Designing a nanobody against an archaeal Hsp20 protein

The starting design is a 118-residue nanobody that rests on the strands and neighbouring loops of an Hsp20/alpha crystallin family protein from Candidatus Lokiarchaeota, possibly one domain of it. Every structure and verdict here is computed, with binding judged by scoring predicted interfaces rather than by measurement.

Target sequence: MALVENEKSKAMQESKTKEEQDEVYYRVFPDMRRRINYEDKKIFIEVSLPGVKKENITLKVLPTWFHLIGRRGHMEYSANQAFGAEVVPEKTKAKYDNGLLEITAYIRDPMDDAKEISL

Starting nanobody: QVQLQESGGGLVQAGGSLRLSCAASGYTSSSWAYGWYRQAPGKEREFVAAITSGGSTDYADSVKGRFTISRDNAKNTVYLQMNSLKPEDTAVYYCAANTLGYNPKDYWGQGTQVTVSS

A model of the two together, with the target as the first chain:
């Protein structure tokens, strides 16, 4: 078991510093695939999280960025990743099965916020 | 190898301003997205701001109206202009870069300390 970096001071990166877990703690960027379906204006992201239970996954979505944490024993998968386009957070969907997280994000159409001006 | 180097941190009085820079070196691309994060002692790292290759930006609610992220693609440099600084902005600020494409990756700088005194 190799330590990538032990951050007792919590100065870097991330931190599960509220729990004294840093002696066996590893942080890893997960294997990830990103595809765009231009016709449907969707972004598909597949994240490999082997051995992570669904309840130990946290996914937070912003219009341009998402934050993902998946914990498994001594390991934390962590991604702070751009979508590559502006998406609609409230439409974003995720499905997790057998160590594979599938995220579907929907590219924002600026006209969704358009307002008609009365003459 | 891609490296990110933050600079511009320091000590400043409340109400003051600082401008952070993040220079990317090695193989880089104008298609990359960048972000700023910060971590105060005893707290989880938190998102501050992000900018896409197309220039769209996001900000944490706690910094909206006070901080501005920008980028200079010619210099492969990202900036965080921090105005109206408050003691609660005291933290180590980290730059992150995201490569885009089929196999995205992230890169992180080593951080720069910002201390805001009352």

Residues are numbered sequentially along each chain, not by an antibody scheme. Nanobody A33, Y37, A50 and N98 surround target W65, while CDR2 meets the target's P63 and T64. CDR3 runs along target M32 to R35 and also reaches F29 and N80 to A82. All swaps are in the nanobody, each made on the current lead, which is initially the starting design.

Q: What does G101L do in CDR3?

A: Predicted affinity decreases sharply, and the swap is dropped. The glycine only grazes target R34, yet with leucine the model cannot place the nanobody reliably. The loop may need glycine's flexibility or small size here.

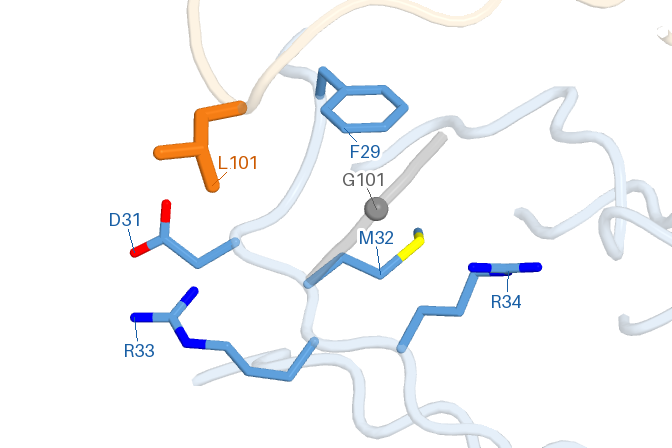
G101L overlaid on the earlier pose near target R33 and R34, with the old side chain gray, the new one orange and target residues blue. Dashes in these pictures mark polar contacts in a single prediction; some don't hold up in repeat predictions, and the text doesn't count them.

Q: How does D106E fare, further along CDR3?

A: Predicted binding is improved, and this becomes the current lead. Aspartate packs only against target F29. Glutamate keeps that contact, adds A79 and N80, and hydrogen-bonds to Q81 and the N80 backbone. Its extra methylene probably brings these partners within reach, outweighing the loss of nanobody T99's backbone bond to target Q81.

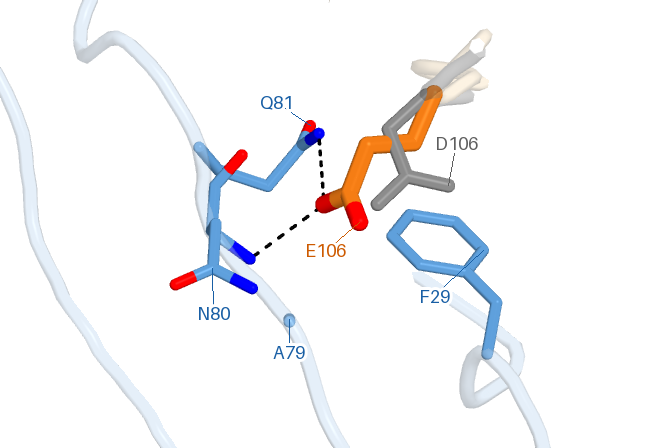
D106E beside target F29, A79, N80 and Q81.

Q: What happens with Y102D?

A: Predicted binding is essentially unchanged, so the current lead stays. The tyrosine's packing on target R33 disappears, but the backbone-to-backbone hydrogen bond with target R34 survives. The ring appears dispensable.

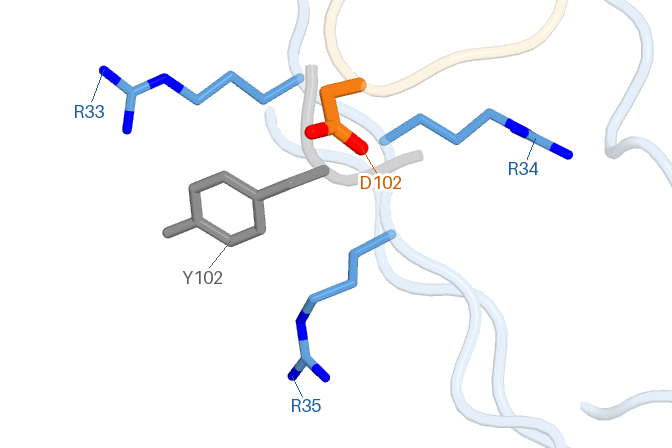
Y102D with target R33, R34 and R35.

Q: And Y102K?

A: This design is level with the current lead by the score and is not kept. Lysine also gives up target R33 while preserving the R34 backbone bond, and nanobody N103 gains a bond to the target's M32 backbone. Tolerance of either charge suggests that position 102 holds on mainly through its backbone.

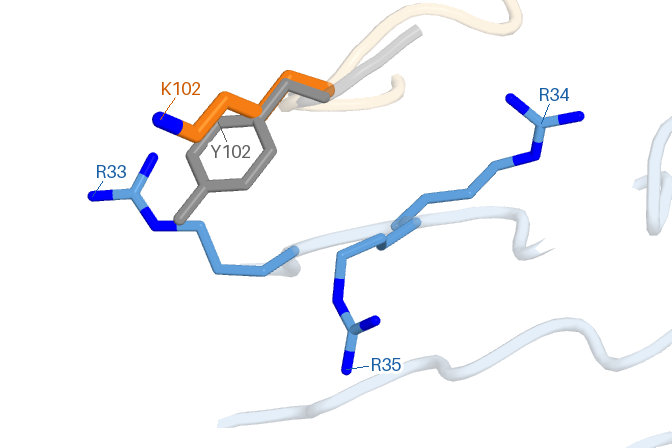
Y102K next to target R33, R34 and R35.

Q: What comes of D58E/Y102L/N103S?

A: Predicted affinity holds about steady, and the swaps are set aside. In CDR2, E58 retains aspartate's hydrogen bonds to target T64 and packs on L62 and P63 instead of P63 and T64. L102 keeps the backbone bond to target R34, and S103 is as peripheral as the asparagine. Framework E44 gains a salt bridge to target R71, while nanobody N98 and P104 lose some packing.

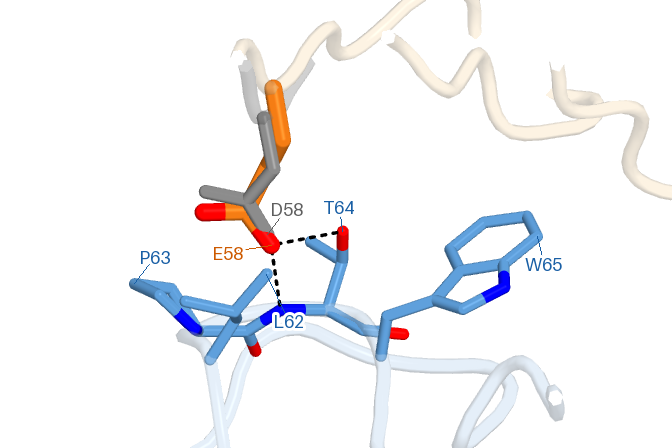
D58E beside target L62, P63, T64 and W65.

Q: What is the effect of P104A?

A: The swap is computed to be neutral and is not adopted. Proline packs on target M32, R33 and R34, whereas alanine packs on F29 and M32 and bonds to the M32 backbone. Unlike proline, alanine has a backbone NH to donate, which may offset the lost packing.

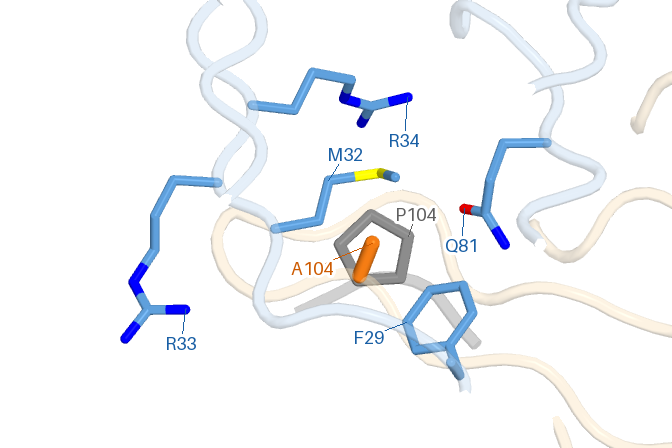
P104A among target F29, M32, R33, R34 and Q81.

Q: How does N103E/P104L/E106F compare?

A: It is far inferior by the score and is discarded. E103 stays peripheral, and L104 keeps proline's packing while adding target Q81 and a backbone bond to M32. F106 touches target F29, but its ring cannot replace glutamate's hydrogen bonds to N80 and Q81. Nanobody N98 and W108 also lose contacts with target N80. This weakened patch is a likely cause, though no swap is isolated.

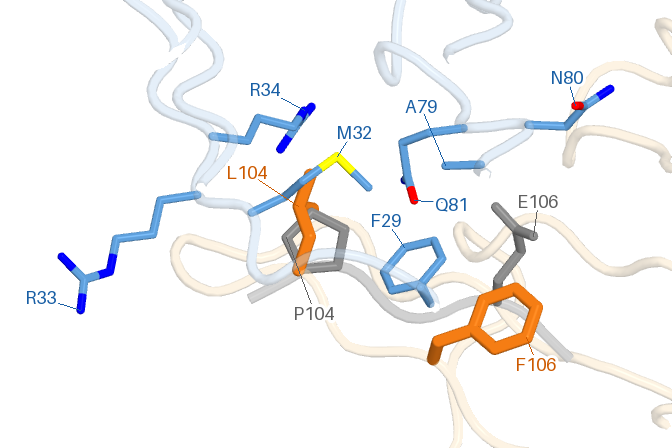
P104L and E106F with target F29, M32, N80 and Q81.

Q: What about D58H/P104Q/K105A?

A: This is expected to be a much weaker binder and is not kept. No dependable pose emerges. Histidine may disrupt D58's hydrogen bonds to target T64, but P104's packing on target M32 to R34 and the lightly engaged K105 change too, so the cause is uncertain.

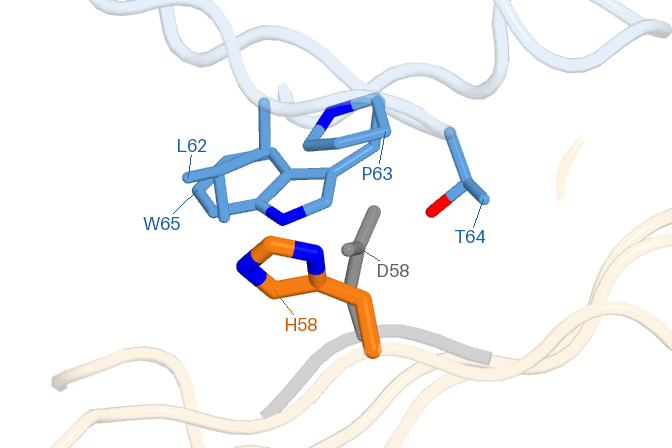
D58H overlaid on the earlier pose near target L62 to W65.

Q: Where does L100G/Y102E/N103Y land?

A: Predicted affinity increases, and all three swaps join D106E in the current lead. E102 keeps tyrosine's contacts and adds a salt bridge to target R33, which the shorter aspartate did not make. Y103 packs on that arginine, which asparagine only brushed. G100 surrenders leucine's packing on target R34, A82 and G84, while nanobody G101 gains a backbone bond to R34 and the bridge from nanobody E44 to target R71 appears again. A more flexible loop may settle better against the strand, but the credit belongs to the combination.

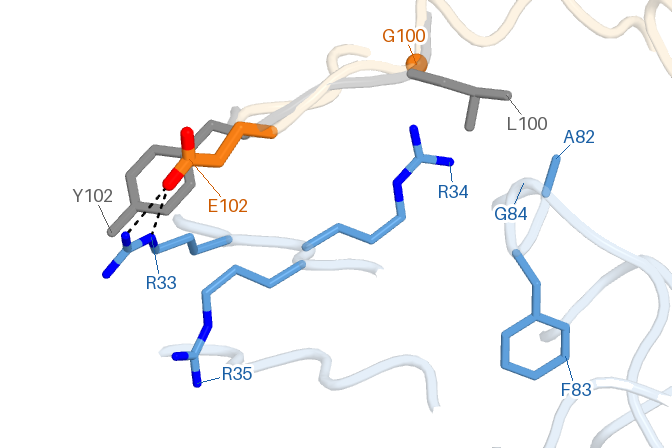
Y102E and L100G with target R33, R34, A82 and G84.

Q: What follows from G35A/I51L/E106Q?

A: Predicted binding is greatly reduced, and the current lead stands. The nanobody shifts, with A35 in CDR1 packing on target W65, which glycine hardly touched, and L51 in CDR2 losing isoleucine's faint contact there. Q106 keeps target F29 and the N80 backbone bond but loses glutamate's other bonds to N80 and Q81. Either that loss or crowding at W65 could be responsible.

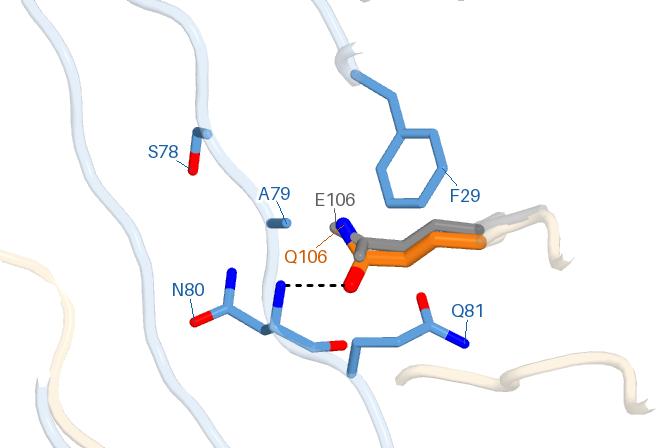
E106Q beside target F29, N80 and Q81.

Q: How does Y34K/D58W/Y103Q perform?

A: The set is computed to be strongly unfavorable and is dropped. Its placement is too uncertain to read contacts from. Bulky tryptophan is unlikely to reproduce D58's bonds to target T64, and the ring on target R33 is gone. Y34 scarcely meets target W65 but may support the nanobody's fold.

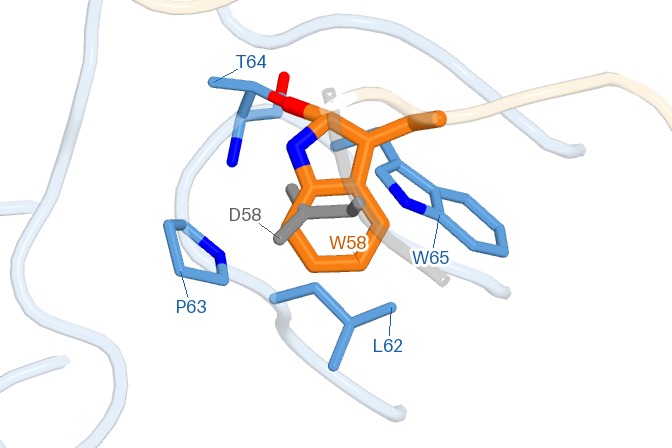
D58W with target L62, P63, T64 and W65.

Q: What does S56K do in CDR2?

A: Predicted binding stays about the same, so serine remains. Where serine skims target T64, lysine forms a salt bridge with target E86. Exposed charge pairs often gain little over contact with water, which may apply here.

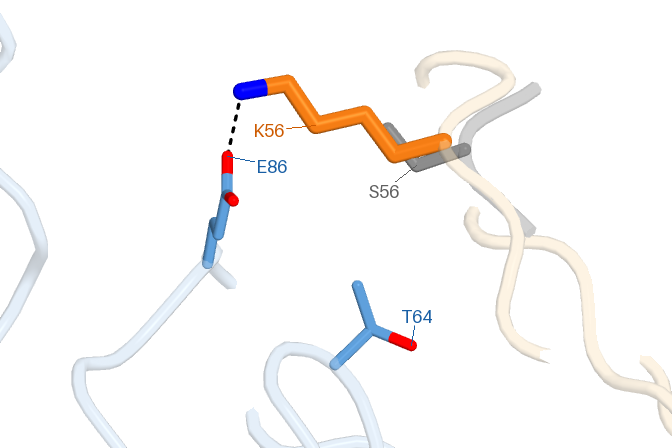
S56K with target T64 and E86.

Q: What results from Y34P/Y103F/K105R?

A: Predicted affinity decreases steeply, and none of the swaps is retained. F103 still packs on target R33, and positions 34 and 105 remain marginal, so their own contacts explain little. The pose moves, however, and nanobody Y37 loses its hydrogen bond to target H67. Proline may distort the strand leading to Y37.

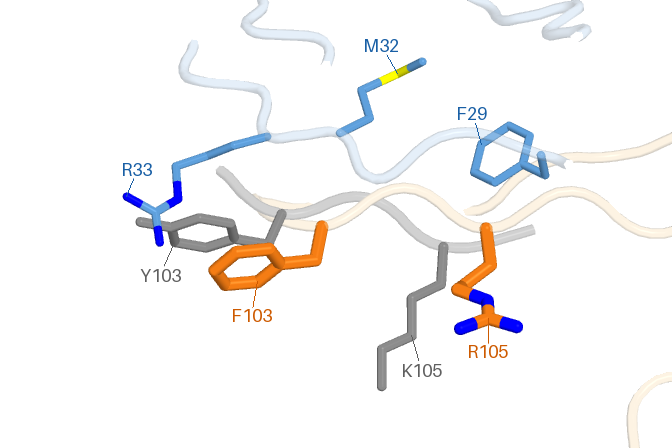
Y103F and K105R near target F29, M32 and R33.

Q: How does T52L/S56T/Y103E turn out?

A: A far weaker binder is expected, leaving the current lead in place. The model settles on no trustworthy arrangement. Leucine may fit poorly where T52 packs on target T64, and glutamate removes the ring lying on target R33. S56T alters only a glancing contact, but the effects cannot be separated.

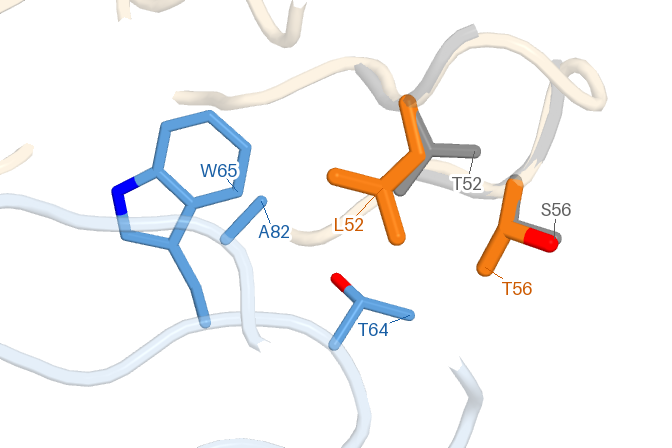
T52L and S56T overlaid on the earlier pose near target T64 and W65.

Q: What does the charge reversal K105D do?

A: Predicted binding is practically unchanged, and lysine stays. Both side chains only skirt target F29 and Q81, so charge here seems to matter little.

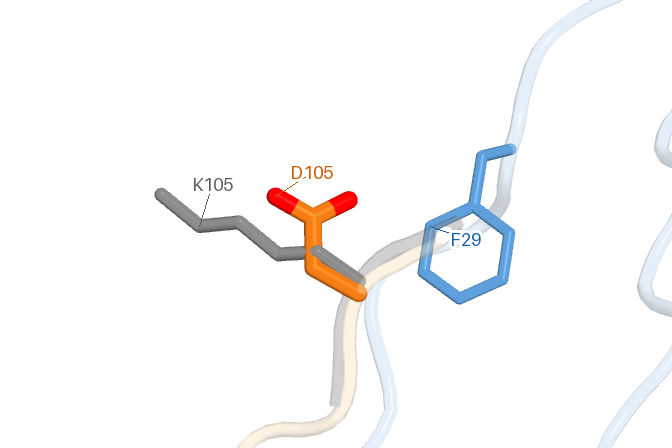
K105D near target F29.

Q: And A33M/K105S/E106R?

A: This design is markedly inferior by the score and is not pursued. It yields no convincing pose. Methionine adds bulk where A33 meets target W65, and arginine replaces the glutamate that accepts hydrogen bonds from target N80 and Q81. Either seems a likelier cause than serine at the peripheral position 105.

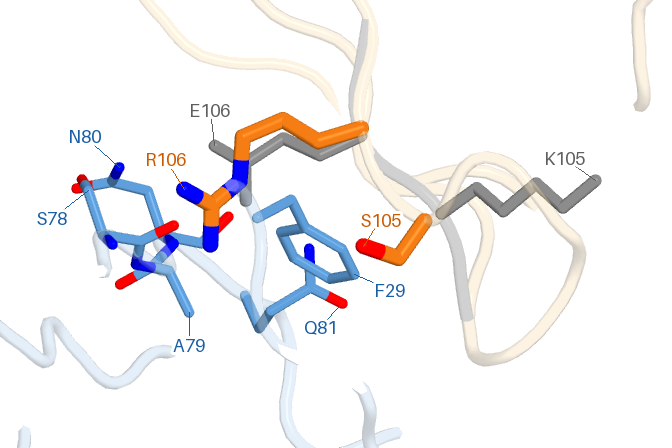
E106R and K105S overlaid on the earlier pose near target F29, N80 and Q81.

Q: What happens with T52N/E102L/Y103R?

A: Predicted binding is severely reduced, and the swaps are discarded. Again the complex cannot be modelled with confidence. Leucine at 102 was tolerated earlier, but here it removes the salt bridge to target R33 while R103 brings a like charge nearby. T52's packing on target T64 may also suffer.

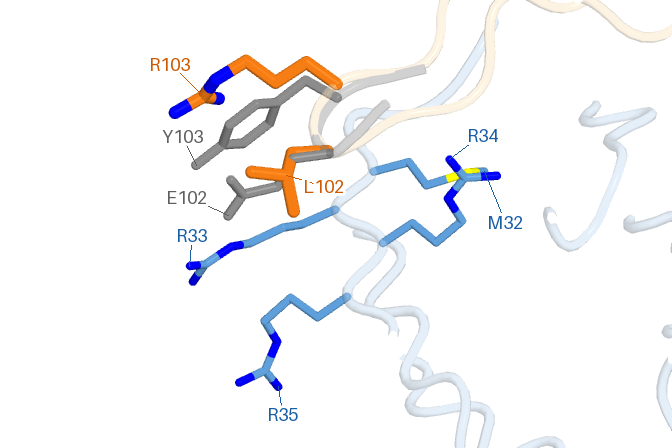
E102L and Y103R overlaid on the earlier pose near target R33 and R34.

Q: What does A33M do alone?

A: It is computed to be highly unfavorable, so alanine stays. Methionine packs on target A82 instead of W65, and the nanobody shifts. Nanobody Y37, T52 and D58 lose contacts with target H67, T64 and L62, respectively. The space beside W65 appears too tight for methionine, which could also account for the result with A33M/K105S/E106R.

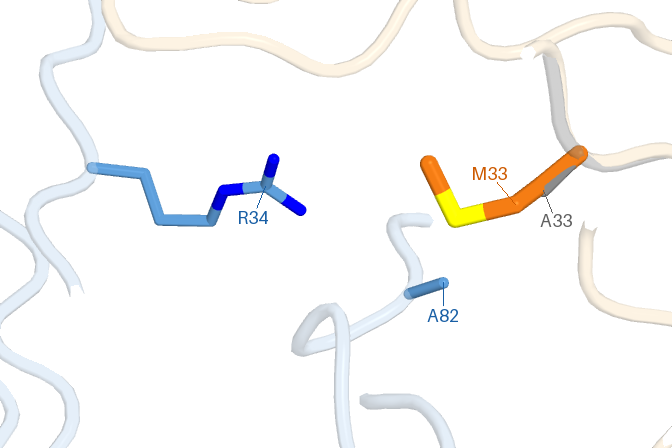
A33M near target R34 and A82, with the old binder laid onto the new pose.

The best design overall carries L100G/Y102E/N103Y/D106E. It is far superior to the start by the score, although its predicted interface is only moderately confident.

Final nanobody: QVQLQESGGGLVQAGGSLRLSCAASGYTSSSWAYGWYRQAPGKEREFVAAITSGGSTDYADSVKGRFTISRDNAKNTVYLQMNSLKPEDTAVYYCAANTGGEYPKEYWGQGTQVTVSS

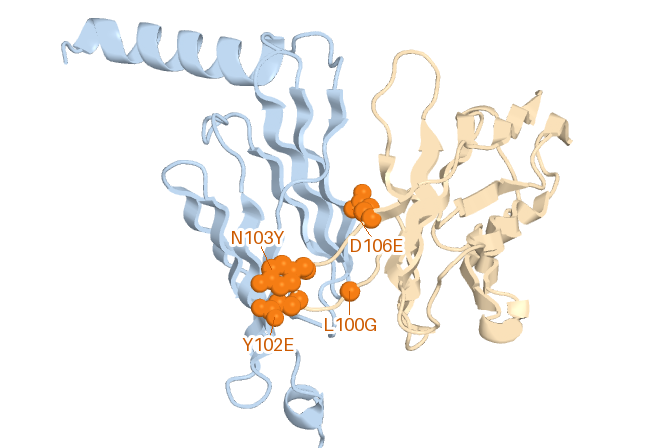
The final complex, with the target pale blue, the nanobody pale orange and side chains that differ from the start as orange spheres.

For this target, the predictions favor glutamate at nanobody position 106, long enough to hydrogen-bond with target N80 and Q81, and a small residue at 33 against target W65. They favor glycine at 101 and backbone pairing from 102 to target R34. Glutamate at 102 and tyrosine at 103 suit target R33, a benefit seen only together with glycine at 100.

At target T64, the modelled interface relies on an acidic residue at 58 and threonine at 52. Nanobody Y37, F47, A50, N98 and W108 complete the surface against target L62, W65, H67 and N80 to A82, though they are never varied. Positions 56 and 105 tolerate a change of charge, and 104 accepts alanine.

The clearest things to avoid are bulky side chains at 33 and 101. Designs that replace E106, put an aromatic ring at 58 or alter Y34 or T52 also have much lower predicted affinity, but those warnings come only from combined swaps.